Substitutions in a minibinder against a DUF2384 domain protein

The starting design was a minibinder of 64 residues with two helices. It sat with its first helix against the target, a DUF2384 domain-containing protein from the Terrabacteria group, and its second helix made a smaller contact.

The binder began with this sequence: NGRKLTQQEFEEDLKTLLAIATHNGRVVEEQARTGLASEAEQRLSIRKFIRTLRRIARVIEDHL

The target sequence, possibly one domain of the full protein, was: MSQAKKRTTAKKAATTKTTESHGKAARTLPLVPAGERLDGLVRAVGNNRVAELLQVSRSQPSRWRSGKEGIGPESTRKVLDLDYVLSRLAQLYPADVADTWLRSFNAHLGARPIDVLMLRGAGPVVEAIDAEAEGAFA

Along the first helix, the binder's E9 lay against target F105, E12 against S104 and F105, K15 against T100, T16 against W101, I20 against Y93 and E132, and H23 against P94. From the loop before that helix, binder L5 also leaned on target F105, and from the second helix, binder R55 formed a salt bridge with target E132. Every structure and binding effect described here was predicted by computation, not measured.

The first trial was E12M. The binder's glutamate rested on the target's loop residues S104 and F105 and made a hydrogen bond to the F105 backbone. The substitution was predicted to destabilize the complex severely, and the binder could no longer be placed with confidence. Methionine has a similar reach but no carboxylate, so the loss of the polar attachment was a likely cause.

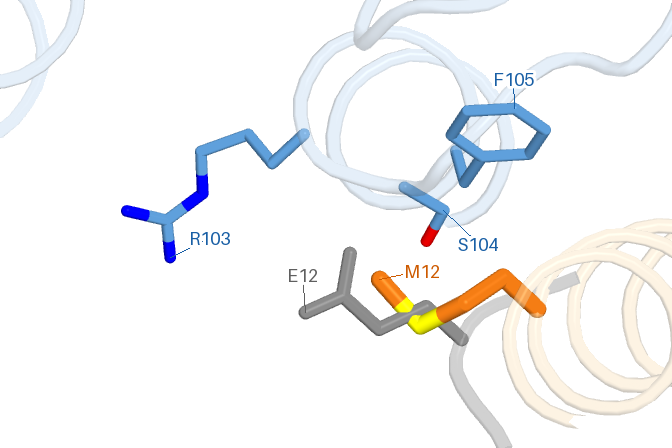
E12M is shown near target R103, S104 and F105, with the old side chain gray, the new one orange and the target's residues blue. In every panel, a dashed line is a polar contact in that particular model; only those that persist from model to model count as bonds in the text.

Next, again from the starting design, came D13A, at a first-helix aspartate that only grazed target F105 and A107. Predicted affinity rose sharply, and this design became the current lead. The alanine still just brushed F105, but binder E12 gained a salt bridge with target R112, while binder I20 lost its contact with target E132. Removing a neighboring negative charge may have helped E12 settle, and alanine also suits a helix better than aspartate does.

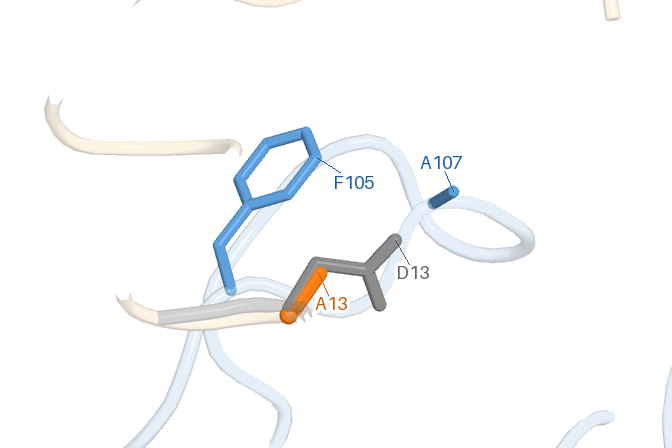
D13A is shown beside target F105 and A107.

With A13 carried forward, E12W replaced the glutamate that now engaged target R112 as well as S104 and F105. The calculation strongly disfavored it and gave no reliable bound arrangement. Tryptophan cannot form the salt bridge, and its bulk probably fitted poorly against this loop.

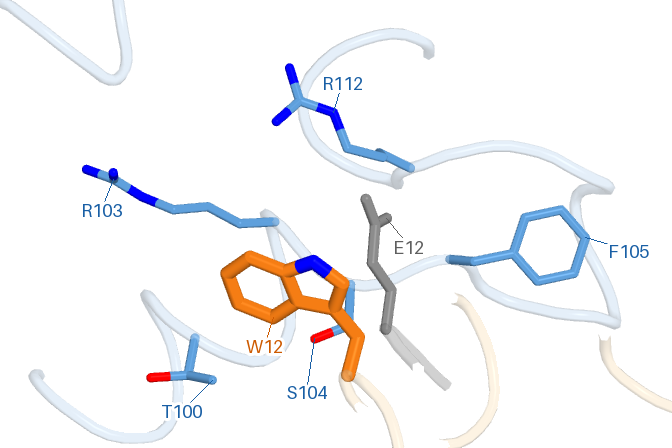
E12W is shown with target T100, R103, S104, F105 and R112.

I20L exchanged the first-helix isoleucine lying against target Y93 for its isomer. Predicted affinity fell steeply. The leucine touched target Y93 and V97, and binder R51 gained a hydrogen bond to the backbone of target E132, but binder A19 lost its own contact with V97. Moving the side chain's branch may have shifted how the helix sat, at a cost that the added contacts did not repay.

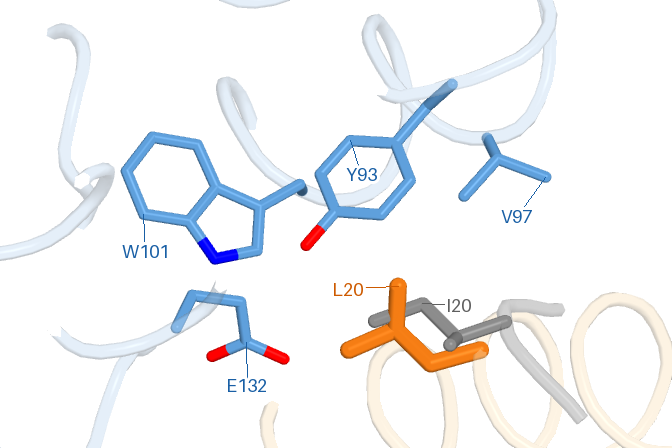
I20L is shown among target Y93, V97, W101 and E132.

In the binder's opening loop, R3W replaced an arginine that made only glancing contact with target F105. This was predicted to be highly deleterious, and the binder's position became uncertain. So faint an original contact did not explain an effect of that size.

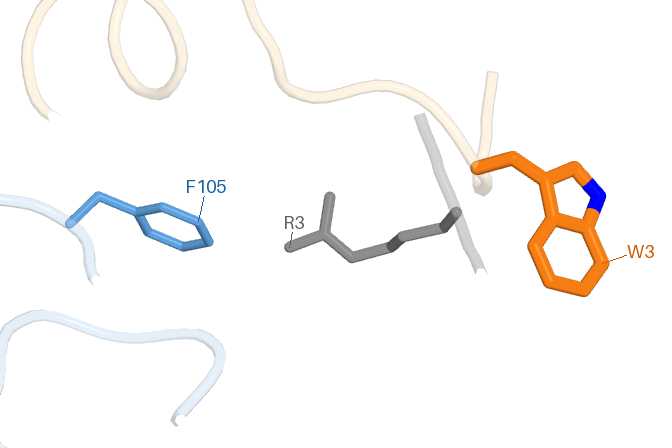
R3W is shown next to target F105.

H23L put leucine in place of the first-helix histidine that rested on P94, in a target loop. The substitution was expected to reduce affinity greatly. Leucine still reached P94, but the salt bridge from binder E12 to target R112 disappeared, as did the contact between binder A19 and target V97. A branched side chain may have seated the helix differently from a flat ring, with effects several turns away.

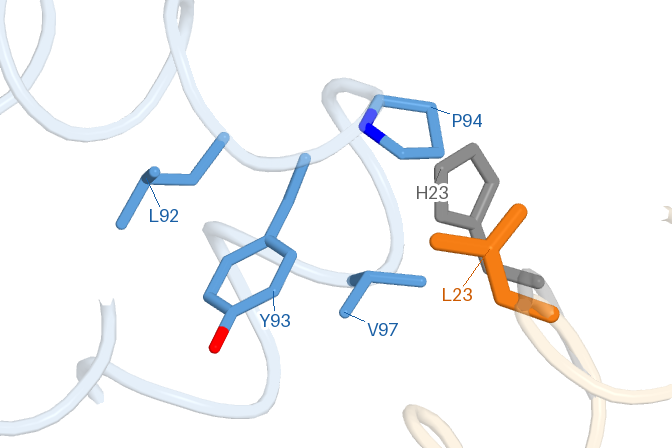
H23L is shown with target L92, Y93, P94 and V97.

A19D changed the first-helix alanine whose methyl group lay against V97, on a target helix. It was strongly disfavored by the calculation. The aspartate only skimmed target V97 and T100. A carboxylate is costly to strip of water, and a valine side chain offers it no polar partner, which probably accounted for the result.

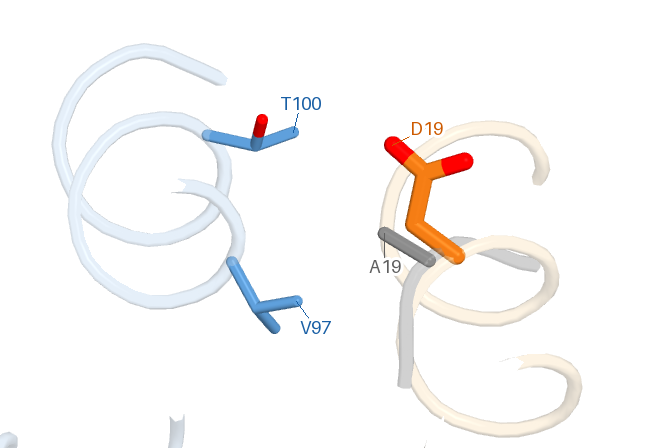
A19D is shown facing target V97 and T100.

H23S placed a small, polar serine where the binder's histidine met target P94. Predicted affinity dropped a long way. Contact with P94 remained, but as with leucine, binder E12 lost target R112 and binder A19 lost target V97. That such different side chains caused the same losses suggested that the missing ring mattered more than polarity.

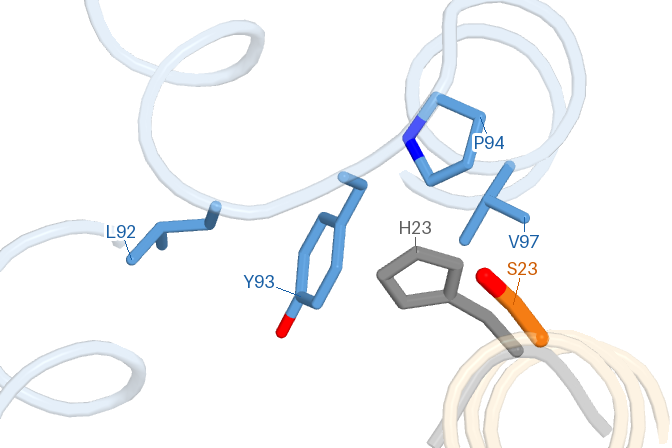
H23S is shown near target L92, Y93, P94 and V97.

I20F introduced an aromatic ring at the binder isoleucine that touched target Y93. It was predicted to destabilize the complex greatly, and no dependable placement emerged. Taken with the leucine result, this suggested a site sensitive to shape, where being hydrophobic was not enough.

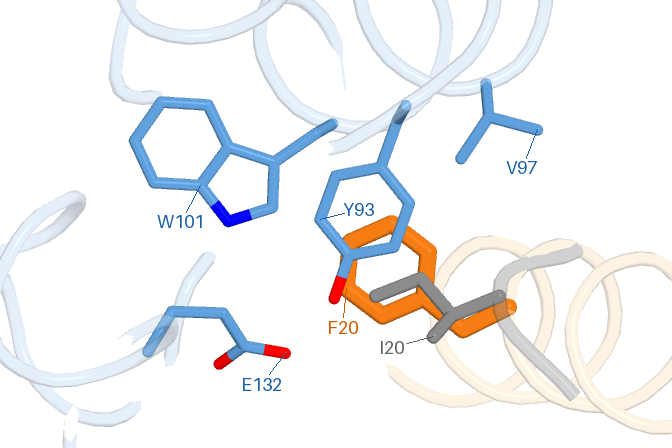
I20F is shown among target Y93, V97, W101 and E132.

I20Q gave the same position, against target Y93, a flexible side chain ending in an amide. The calculation disfavored it heavily and again left the binding mode unresolved. Glutamine lacks both the oily surface of isoleucine and its branch near the backbone, and either loss could have mattered.

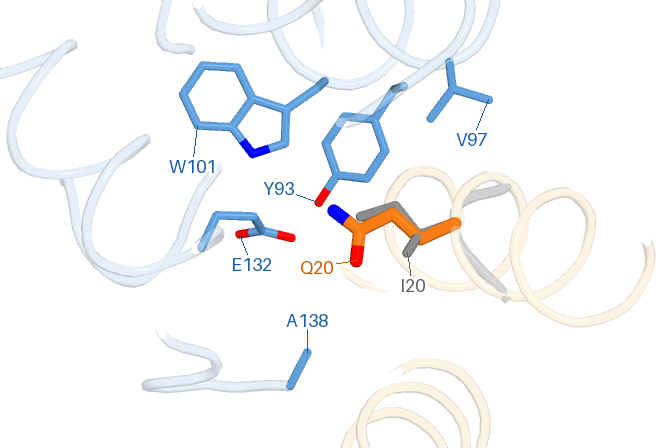
The I20Q variant is laid onto the earlier design's pose, with target Y93, V97, W101, E132 and A138.

Early in the first helix, E9P replaced a glutamate that lay against target F105. Predicted affinity fell sharply, with no trustworthy model of the bound state. Proline lacks the backbone hydrogen used in helical hydrogen bonds, so besides removing the glutamate it may have distorted this stretch.

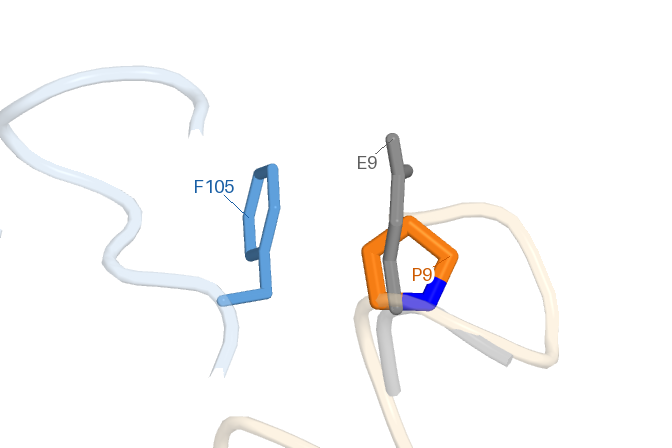
E9P is shown beside target F105.

A13R put a long, positive side chain where the current lead's alanine lightly brushed target F105. This was predicted to be strongly deleterious. The arginine merely grazed target F105 and A107, much as the original aspartate had. Since both charges fared far worse than alanine, the position seemed to prefer something small and neutral, although the contacts alone did not show why.

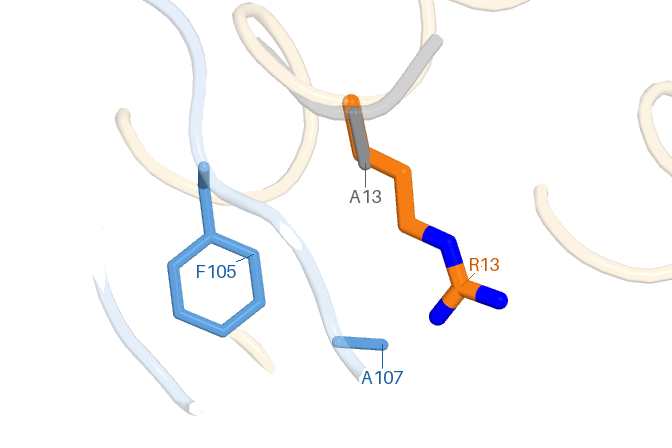
A13R is shown with target F105 and A107.

E9Y offered target F105 a tyrosine in place of the binder glutamate that rested on it. The substitution was expected to reduce affinity by a wide margin, and the binder found no well-defined position. Aromatic rings often pair well, but here the glutamate's charge or slimmer shape apparently mattered more.

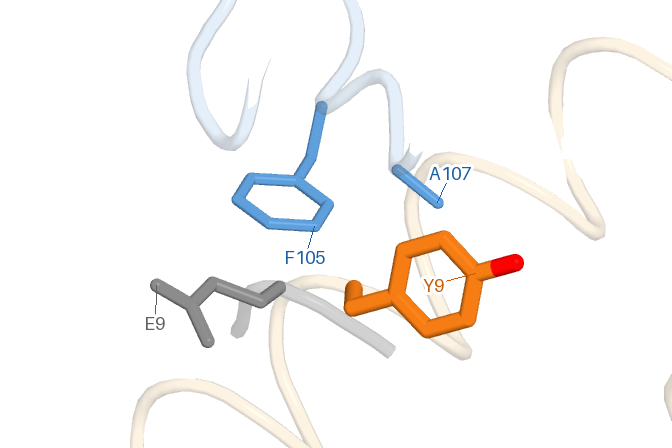
E9Y is shown near target F105 and A107.

E12R reversed the charge of the binder residue that engaged target S104, F105 and R112. Predicted affinity fell drastically, and the complex could not be modelled with confidence. Arginine would be expected to repel R112 and could not accept a hydrogen bond as glutamate does. Methionine, tryptophan and arginine thus all pointed to a need for the carboxylate.

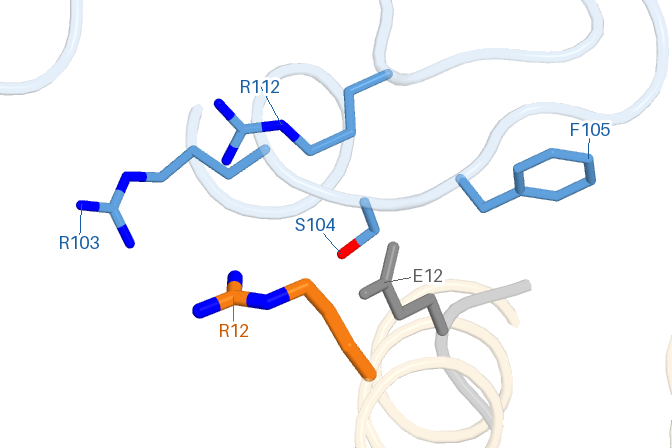
E12R is shown with target R103, S104, F105 and R112.

H23F replaced the binder histidine on target P94 with phenylalanine. It was predicted to stabilize the complex, and the design carrying D13A and H23F became the current lead. The new ring kept P94 and also lay against target Y93. Unlike leucine and serine, phenylalanine preserved a flat ring, and its larger, nonpolar face probably covered the neighboring tyrosine and proline better than histidine had.

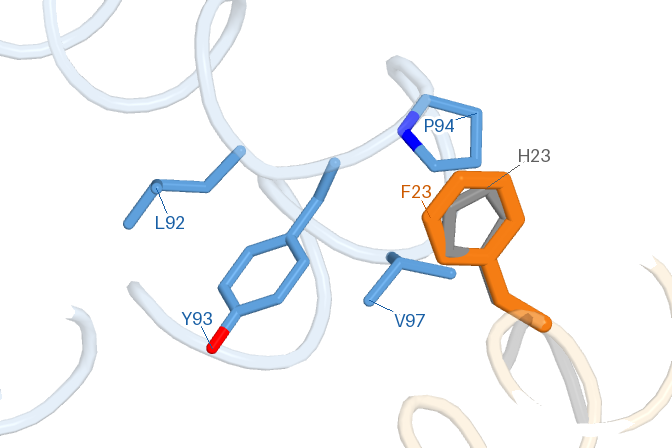
H23F is shown with target L92, Y93, P94 and V97.

On that background, E9R swapped the binder glutamate against target F105 for arginine. The calculation strongly disfavored the change. Arginine still rested on F105, so the contacts gave no explanation. Together with proline and tyrosine, it suggested that glutamate supplied something beyond packing, perhaps a useful negative charge near the start of the helix.

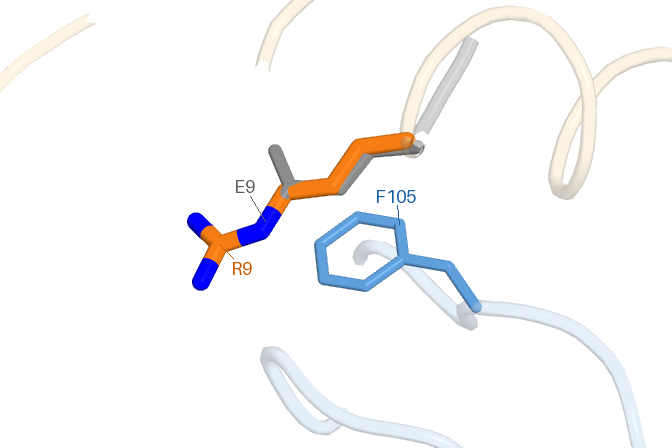
E9R is shown next to target F105.

N24F altered a first-helix asparagine that had no lasting contact with the target. The substitution was predicted to be beneficial and joined D13A and H23F in the current lead. The phenylalanine settled against target Y93, which binder I20 and F23 already touched. It likely extended that hydrophobic patch from a position with no existing contact to give up.

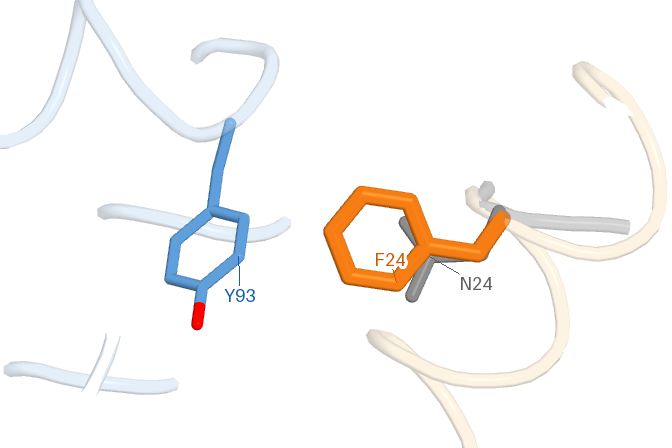
N24F is shown beside target Y93.

In the second helix, A57V enlarged an alanine that did not consistently touch the target. It was predicted to be roughly neutral and was not carried forward. The valine made no steady contact either, as might be expected of a position away from the interface.

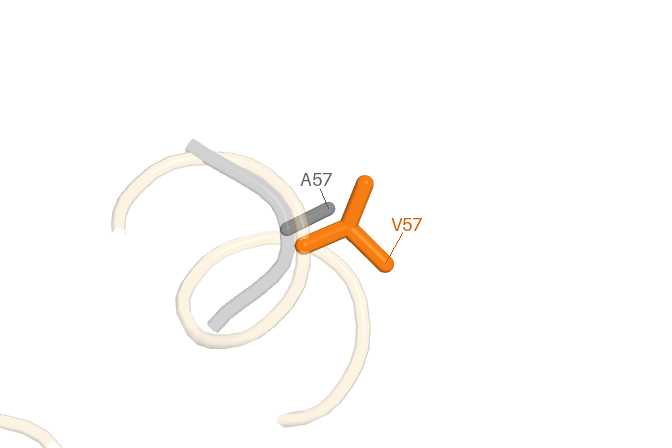
A57V is shown with no target residue close enough to be drawn.

R55I put isoleucine in place of the second-helix arginine that formed a salt bridge with target E132. Predicted affinity fell steeply. The isoleucine scarcely reached E132, and on the first helix, binder E12 lost its packing against target S104 and its bridge to R112, while binder K15 lost target T100. The R55 salt bridge therefore seemed to help hold the whole binder in position.

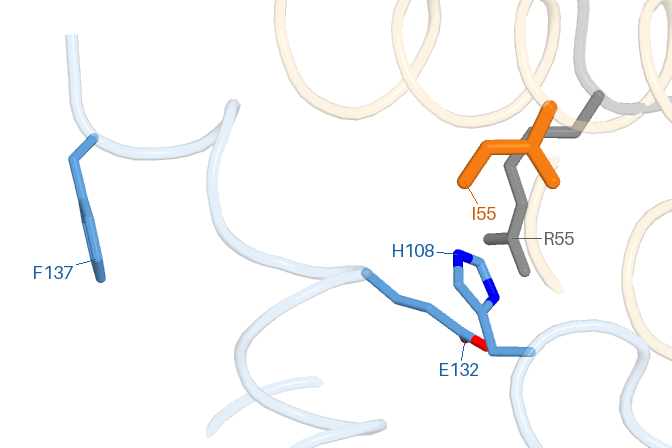
R55I is shown with target H108, E132 and F137.

The best design overall carried D13A, H23F and N24F. The calculation favored it far above the starting design and modelled its interface with confidence.

Its sequence was: NGRKLTQQEFEEALKTLLAIATFFGRVVEEQARTGLASEAEQRLSIRKFIRTLRRIARVIEDHL

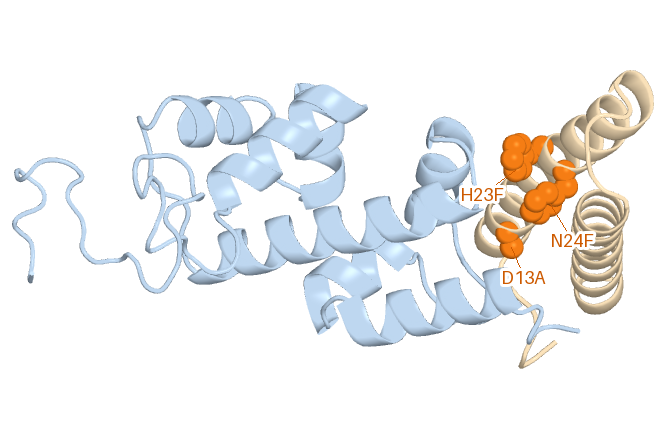
The whole final complex is shown with the target pale blue, the binder pale orange and the side chains that differ from the start as orange spheres.

The predictions favored a binder that met the target's F105 loop with glutamates. Binder E12 lay against target S104 and F105, hydrogen-bonded to the F105 backbone and paired with R112, while binder E9 and L5 rested on F105. Beside them, position 13 did best with a small, uncharged alanine. In the middle of the helix, binder A19 was preferred to aspartate opposite target V97. Binder K15 touched target T100, and binder T16 touched target W101 and hydrogen-bonded to S104, though these two binder positions, like L5, were never varied.

Around target Y93 and P94, the predictions favored isoleucine at binder position 20 and nonpolar aromatic rings at 23 and 24. On the second helix they favored keeping R55 paired with target E132, while binder R51, also untested, lay against target G135. They argued against replacing E9, E12, I20 or R55, against a charge at 13 or an acid at 19, against losing the ring at 23, and against tryptophan at 3. Added aromatic rings were predicted to help only at 23 and 24, where they brought new contact with target Y93.